# Tuning a nanobody against a transketolase C-terminal domain-containing protein

The target is a transketolase C-terminal domain-containing protein from Bacillota.

Target sequence: FDPKADWQLFGEEQAPVVLVTYGRICSEVISAMELLQQQGISAAVIKLGRILPLPQQAVQAALKAQDVFFVEEGIKNGGIGQLFGQALLEQDYKGRYRIAAVDNRFIEQATVARATTLAGLDANGIADSCLRWLG

Starting nanobody, numbered sequentially along the chain: QVQLQESGGGLVQPGGSLRLSCAASGLIGPPAISSWYRQAPGKERELVAYTRAADGSTQYADSVKGRFTISRDNAKNTVSLQMNSLKPEDTAVYYCNLLARDGEGYAFLWGQGTQVTVSS

In silico complex, binder last:
Amino acid sequence: FDPKADWQLFGEEQAPVVLVTYGRICSEVISAMELLQQQGISAAVIKLGRILPLPQQAVQAALKAQDVFFVEEGIKNGGIGQLFGQALLEQDYKGRYRIAAVDNRFIEQATVARATTLAGLDANGIADSCLRWLG
Amino acid sequence: QVQLQESGGGLVQPGGSLRLSCAASGLIGPPAISSWYRQAPGKERELVAYTRAADGSTQYADSVKGRFTISRDNAKNTVSLQMNSLKPEDTAVYYCNLLARDGEGYAFLWGQGTQVTVSS
């Protein structure tokens, strides 16, 4: 892992399910990918190392997926998931897209770890959300 | 739960105008991004225009700049596409797409499409 890289892919190349994330929640997202793989779902994680501007190669990598699930902490400034969705739209992405983000109502009452758990953004919560989304 | 309904399509002569509308029901709050796509017979779907709620910015495909205008009505949860100076090349099914909340979080939501035909 290169912390200075613009982006990085974990898991299966060209997986039909791609989770996209940035920041410290990435370890939970990678664990969620592993839980999905244990259930027979081909999945990968794209970690964004630089978000302004978004790495174009990361957007291109996500275009091949049938389902893109963006996982992030915090949405106070419009969230990076909305920017990634815009980038997918500009490239005529034909798959499904969903953003999971920590609900602002809980952040002020809890630590980040507890807020992530309450919002269902630990590994189990992320994986469960993906499974519901995938059907 | 969430439903998008396009309207305003039809047959129009070259040089004419149409106004497409996309009404959304079941949303939790306003869409973050609202857009229109179109797909002509035998061609790939293409982005026509989008607008962002966060800063009100708009973008248009080069082929429609100056002729089409995207707008939003947040009170009615509608997004519209005013299409002026229509050409036969604009013939397509037009689709509304919203990045909006459906109770589980933000997702891309698609309408069923409305046909626009520009022909004499």
């Amino acid at each position: 892992f290169d912390p200075k890289a613009d982006w990085q892919l974990f898991g299966e190349e060209q997986a039909p399910v791609v989770l996209v994330t940035y920041g410290r929640i990435c370890s939970e997202v990678i664990s969620a990918m592993e839980l999905l793989q244990q259930q027979g779902i081909s999945a990968a994680v794209i970690k964004l190392g630089r978000i302004l501007p978004l790495p174009q190669q990361a957007v291109q990598a996500a275009l091949k997926a049938q389902d893109v699930f963006f996982v992030e902490e915090g949405i106070k400034n419009g969230g990076i998931g909305q920017l990634f969705g815009q980038a997918l739209l500009e490239q005529d992405y034909k798959g499904r897209y969903r953003i999971a983000a920590v609900d602002n109502r809980f952040i002020e009452q809890a630590t980040v770890a507890r807020a992530t758990t309450l919002a269902g953004l630990d590994a189990n919560g992320i994986a469960d959300s993906c499974l519901r989304w995938l059907g | 739960q969430v439903q998008l309904q396009e309207s305003g399509g039809g047959l129009v002569q070259p040089g004419g105008s149409l106004r497409l509308s996309c009404a959304a029901s079941g949303l939790i709050g306003p869409p973050a991004i609202s857009s229109w796509y179109r797909q002509a017979p035998g061609k790939e779907r293409e982005l026509v225009a989008y607008t962002r709620a966060a800063d009100g910015s708009t973008q248009y495909a080069d082929s429609v700049k100056g002729r089409f205008t995207i707008s939003r009505d947040n009170a009615k949860n509608t997004v519209s596409l005013q299409m002026n100076s229509l050409k036969p090349e604009d013939t397509a099914v037009y689709y509304c797409n919203l990045l909006a909340r459906d109770g589980e979080g933000y997702a891309f939501l698609w309408g069923q499409g409305t046909q626009v035909t520009v022909s004499s």

All structures and effects on binding here are computed from a model's view of the interface, and none has been measured.

## CDR3 and the target's strand

The first variant is G105Y. The nanobody's Gly105, in CDR3, only grazes the target's Arg98 and Ile99. The substitution is expected to hurt binding. Tyrosine lies against both residues and Ala100, but the nanobody's Asp102 and Glu104 lose their salt bridges to the target's Arg98 and Arg132. Fitting in the rigid ring may disturb the rest of the loop.

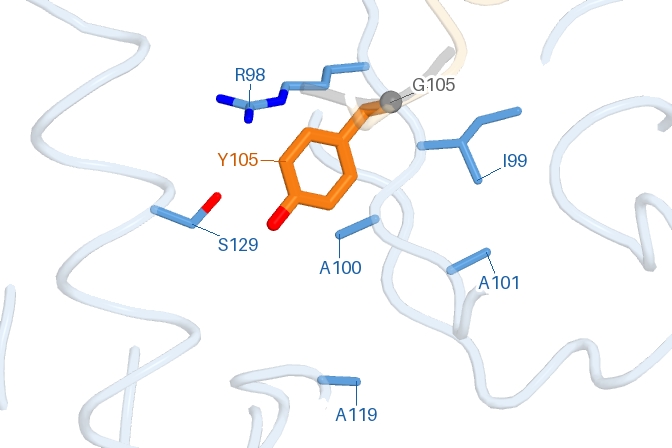
G105Y near the target's Arg98, Ile99 and Ala100, with the old side chain in gray, the new one in orange and target residues in blue. These views use one predicted model apiece and draw its polar contacts as dashes; a bond that most other predictions lack is treated as absent in the text.

Next door, Y106E replaces a tyrosine that rests on the target's Ile99 and shares a backbone hydrogen bond with it. This variant ranks better and becomes the working design. Glutamate keeps both contacts, and also packs against and hydrogen-bonds to the target's Gln82. The likely gain is a polar link to the helix that leaves the pairing with the strand intact.

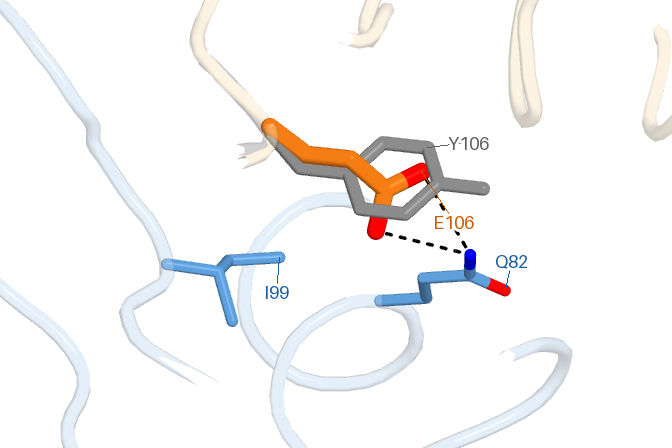
Y106E with the target's Gln82 and Ile99.

## CDR1, CDR2 and the target's helix

S35E alters a CDR1 serine at the very edge of contact with the target's Leu89. It is predicted to impair binding severely. The model cannot place this nanobody with confidence, so any reason is a guess, but a longer, charged side chain would be an awkward neighbor for leucine.

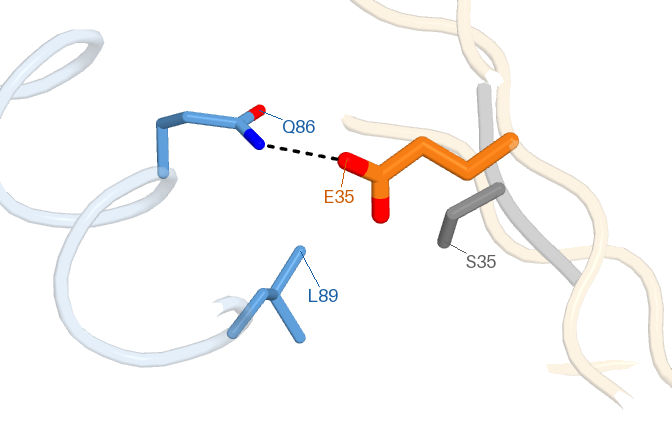
S35E near the target's Gln86 and Leu89.

In CDR2, Y50R replaces a tyrosine that packs against and hydrogen-bonds to the target's Gln86 and Glu90. The variant ranks worse. Arginine might have paired with Glu90, yet it only brushes that residue and Leu89. In the nanobody's framework, Tyr37 loses its hold on the target's Leu89, and Leu47 loses a backbone hydrogen bond to the target's Asp92. The ring probably helps seat this whole face.

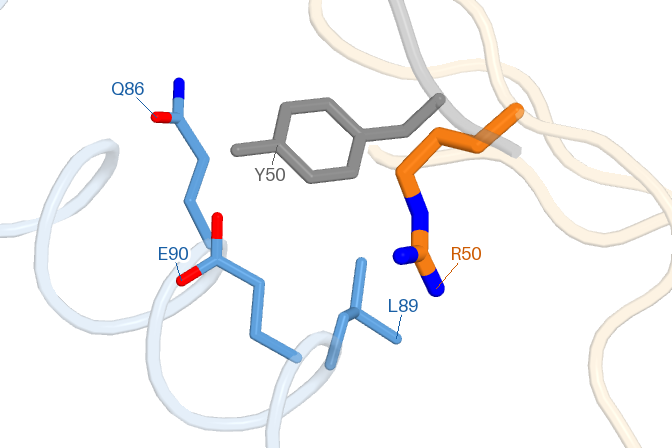
Y50R with the target's Gln86, Leu89 and Glu90.

## Across the helix and strand

Y50M/R52K/L99E/E106L changes the nanobody's Tyr50 and Glu106 along with Arg52, which hydrogen-bonds to the target's Gln86, and Leu99, which nestles against the target's Gln82, Tyr97 and Ile99. Together they are expected to hurt badly. No reliable complex emerges. A charge in Leu99's largely hydrophobic setting is one suspect, though the four effects cannot be separated.

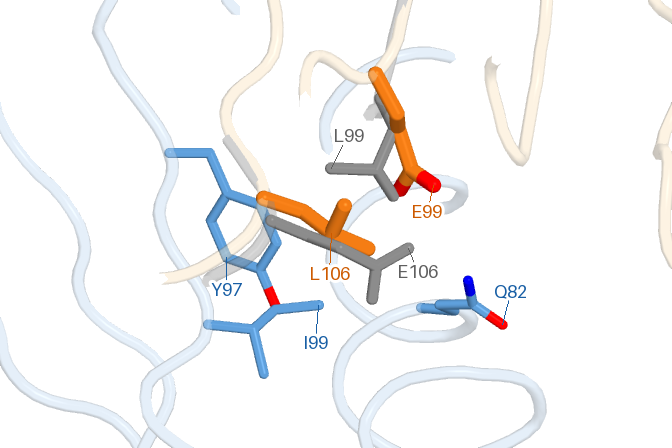
E106L and L99E with the target's Gln82, Tyr97 and Ile99.

E104Y swaps out the CDR3 glutamate that forms a salt bridge with the target's Arg132. Predicted binding is essentially unchanged, and the working design stays as it is. The tyrosine merely skims the target's Arg98, which suggests that the lost bridge contributes little.

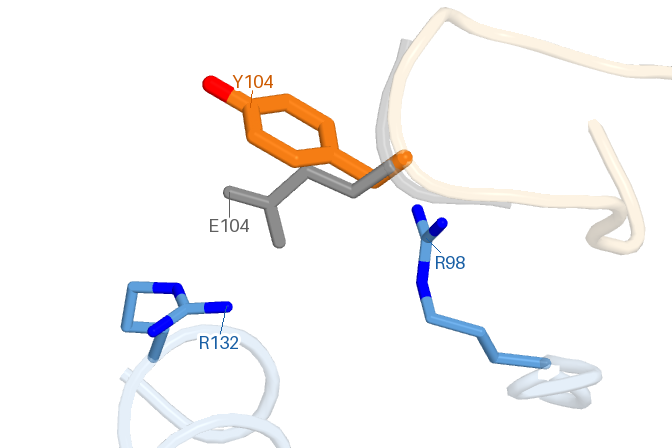
E104Y near the target's Arg98 and Arg132.

L99N/D102S/G105L/E106Y stays within CDR3. It replaces Leu99 and Glu106, which both span the target's Gln82 and Ile99, plus Asp102, salt-bridged to Arg98, and the lightly engaged Gly105. The result ranks far worse. Its binding arrangement is uncertain, and removing hydrophobic packing and polar links at once may leave the loop too little to hold.

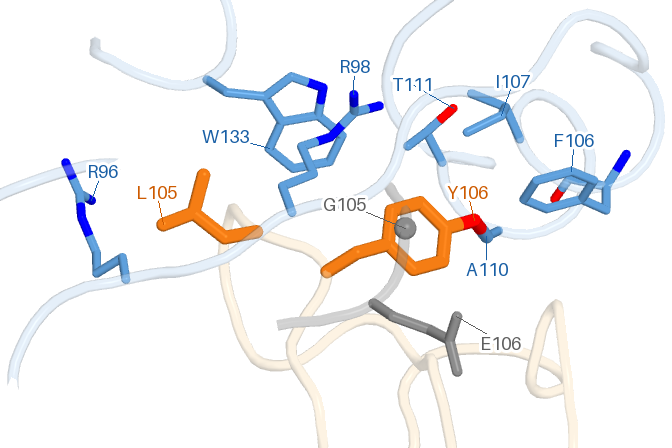
E106Y and G105L, drawn with target residues including Arg96, Arg98 and Trp133.

L99W changes only the leucine lying against the target's Gln82, Tyr97 and Ile99. The model predicts a large loss of binding. It finds no convincing placement, perhaps because tryptophan, although hydrophobic, is too bulky for the space between helix and strand.

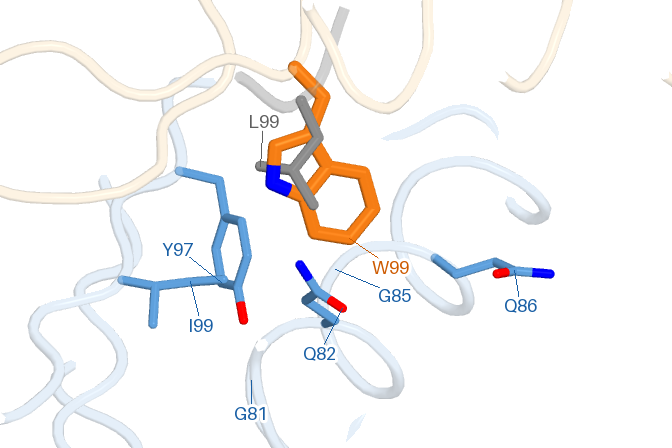
L99W among the target's Gln82, Gly85, Tyr97 and Ile99.

With E106V, the nanobody trades the glutamate that links the target's Gln82 and Ile99 for a short, branched side chain. This ranks far worse. Valine preserves the packing and backbone bond at Ile99 but misses Gln82. The nanobody's Leu47 and Phe108 also lose contact with the target's Asp92 and Tyr93, respectively. The starting tyrosine lacked the Gln82 bond too, so these wider shifts may add to the cost.

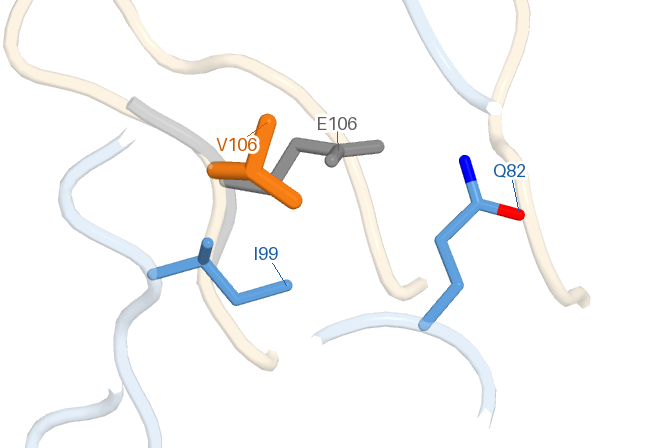
E106V with the target's Gln82 and Ile99.

R52Y/E104Y/E106Y/A107V replaces the nanobody's polar partners for the target's Gln86, Arg132 and Gln82, and enlarges Ala107, which sits against the target's Arg98 and Trp133. The combination is expected to hurt considerably. Tyr52 packs on the target's Gln82 and Leu83, and Val107 keeps alanine's contacts. However, all three polar side-chain links are gone, and the nanobody's Leu99 slips off the target's Ile99. The new packing apparently cannot compensate.

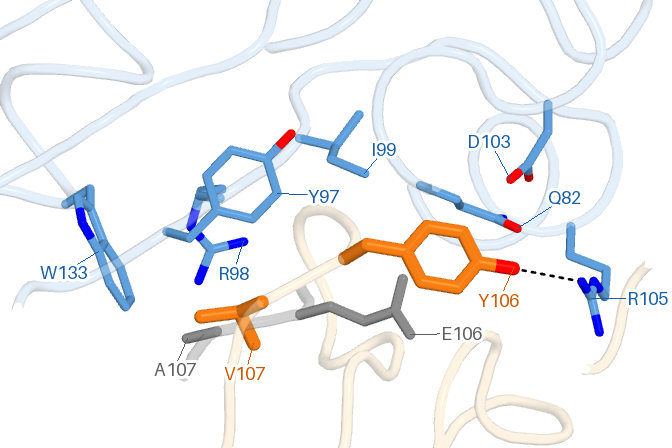
E106Y and A107V with the target's Gln82, Arg98, Ile99 and Trp133.

I33L/Y50T/L99M/E106F touches all three CDRs. Ile33 leans on the target's Gln86 and Leu89, Tyr50 bonds to Gln86 and Glu90, and Leu99 and Glu106 bridge helix and strand. Binding is predicted to be greatly impaired. Leu33 loses the target's Leu89, Thr50 hardly reaches Gln86, Met99 exchanges Ile99 for Gly85, and Phe106 lets go of Gln82. Several small losses plausibly add up.

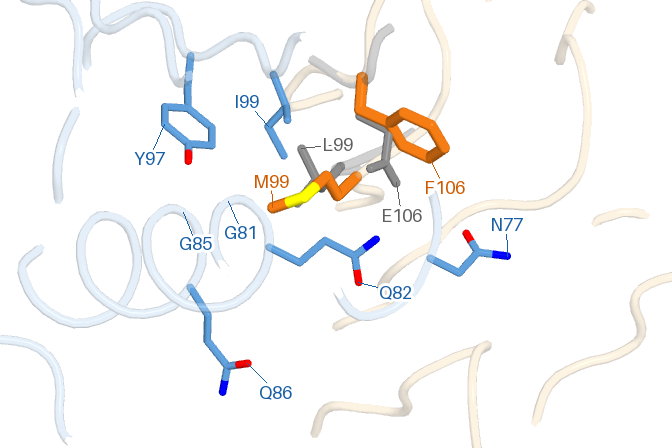
E106F and L99M with the target's Gln82, Gly85, Tyr97 and Ile99.

## Around the target's Leu89, Tyr97 and Arg98

I33W/S35Q/L99S/F108M changes the two CDR1 residues near the target's Leu89, along with the nanobody's Leu99 and Phe108. That phenylalanine lies against the target's Gly85, Leu89, Tyr93 and Tyr97, and makes a backbone hydrogen bond with Tyr97. The variant ranks far worse. The model settles on no dependable complex, possibly because CDR1 grows crowded while CDR3 loses packing.

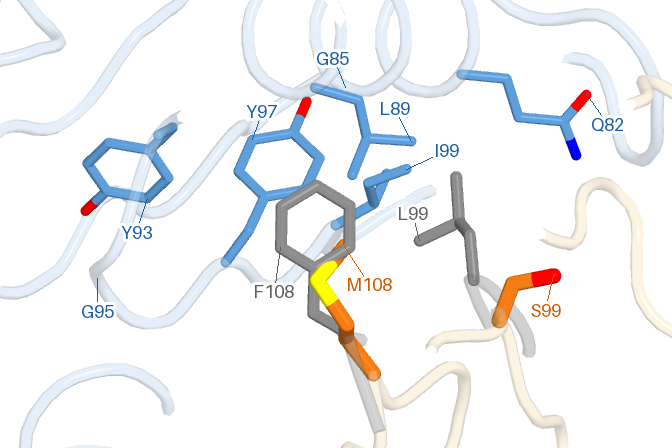
F108M and L99S, laid onto the earlier design's pose, with the target's Gln82, Leu89, Tyr93 and Tyr97.

I33V/Y50F/L99T/E104D trims the nanobody's Ile33 and Tyr50 at the target's Gln86, Leu99 at Tyr97 and Ile99, and Glu104 at Arg132. These substitutions are expected to hurt a great deal. The placement is again uncertain. Losing the tyrosine hydroxyl and shrinking two hydrophobic residues could each contribute.

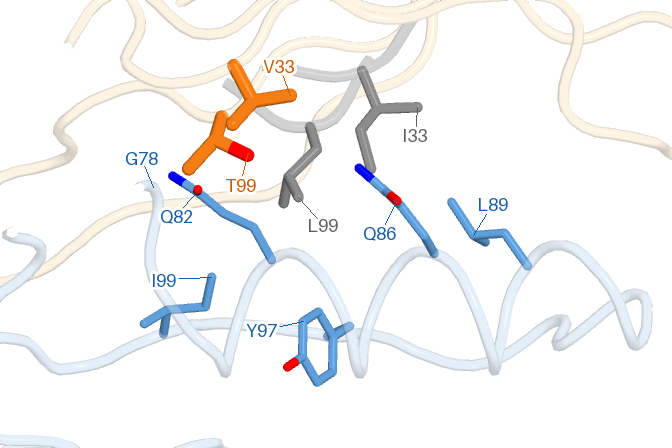
L99T and I33V with the target's Gln82, Gln86, Leu89 and Ile99.

F108H changes just the ring enclosed by the target's Gly85, Leu89, Tyr93 and Tyr97. A steep drop in binding is predicted. There is no trustworthy structure to inspect, but a smaller, more polar ring is probably a poor match for this hydrophobic pocket.

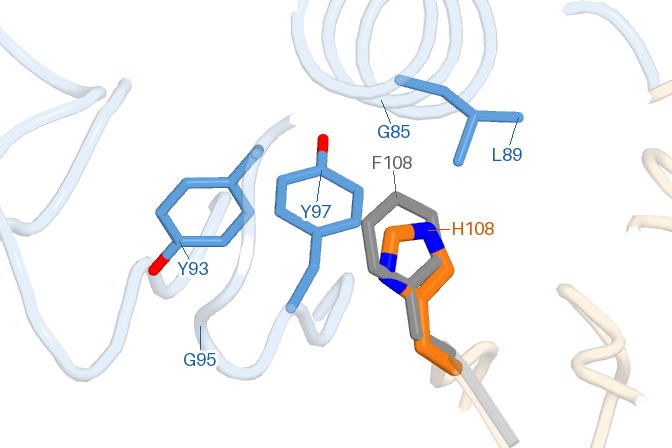
F108H among the target's Gly85, Leu89, Tyr93 and Tyr97.

R52P/N97L/D102E/G105Q replaces the nanobody's Arg52, bonded to the target's Gln86, and Asp102, paired with Arg98. It also changes Asn97 and Gly105, which barely reach the target's Leu89 and Arg98–Ile99, respectively. This variant ranks better and becomes the working design.

Leu97 now packs against the target's Leu89, as do the nanobody's Leu47 and Tyr50, while Glu102 keeps the salt bridge. Gln105 lies along the target's Phe69, Arg98, Ile99 and Ala100 and hydrogen-bonds to Ser129, perhaps fitting where tyrosine struggled because it is slender and flexible. The hydrogen bonds from positions 50 and 52 to the target's Gln86 disappear, as does packing by Ile33 on Leu89 and by Ala107 on Trp133. The gains seem to outweigh these losses, but no single substitution can take the credit.

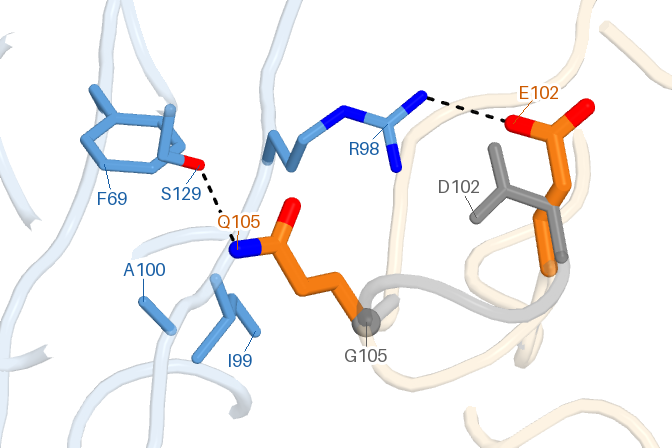
G105Q and D102E with the target's Phe69, Arg98, Ile99, Ala100 and Ser129.

## What this target wants

The best design overall carries R52P/N97L/D102E/G105Q/Y106E. It ranks better than the start, and its interface is modelled with confidence.

Final sequence: QVQLQESGGGLVQPGGSLRLSCAASGLIGPPAISSWYRQAPGKERELVAYTPAADGSTQYADSVKGRFTISRDNAKNTVSLQMNSLKPEDTAVYYCLLLAREGEQEAFLWGQGTQVTVSS

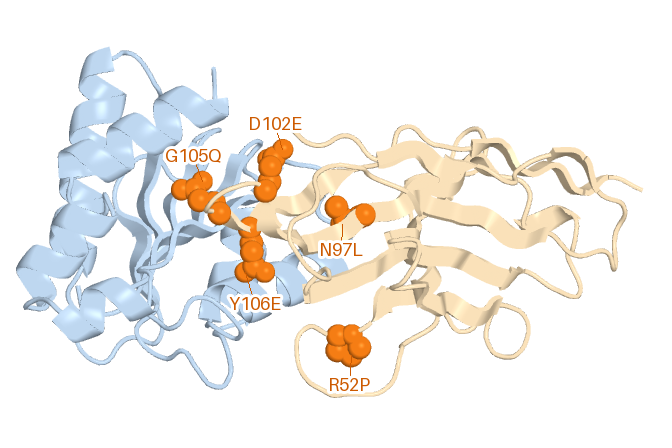
The whole final complex, with the target in pale blue, the nanobody in pale orange and the side chains that differ from the start as orange spheres.

The predictions favor a close-fitting hydrophobic center, with the nanobody's Phe108 against the target's Tyr93 and Tyr97, and its Leu99 between helix and strand. Backbone hydrogen bonds from positions 106 and 108 hold CDR3 along that strand. Around this center, they favor Glu106 reaching the target's Gln82 and Tyr50 bonding to Glu90.

Leucine at nanobody position 97, an acid at 102 facing the target's Arg98, glutamine at 105 and proline at 52 are supported as a group. The salt bridge from position 104 appears dispensable.

The predictions argue against a charge at nanobody position 35, arginine at 50, tryptophan at 99, tyrosine at 105, valine at 106 and histidine at 108. Every variant that replaces the nanobody's Tyr50, Leu99, Glu106 or Phe108 ranks below the working design, so those are the side chains to preserve.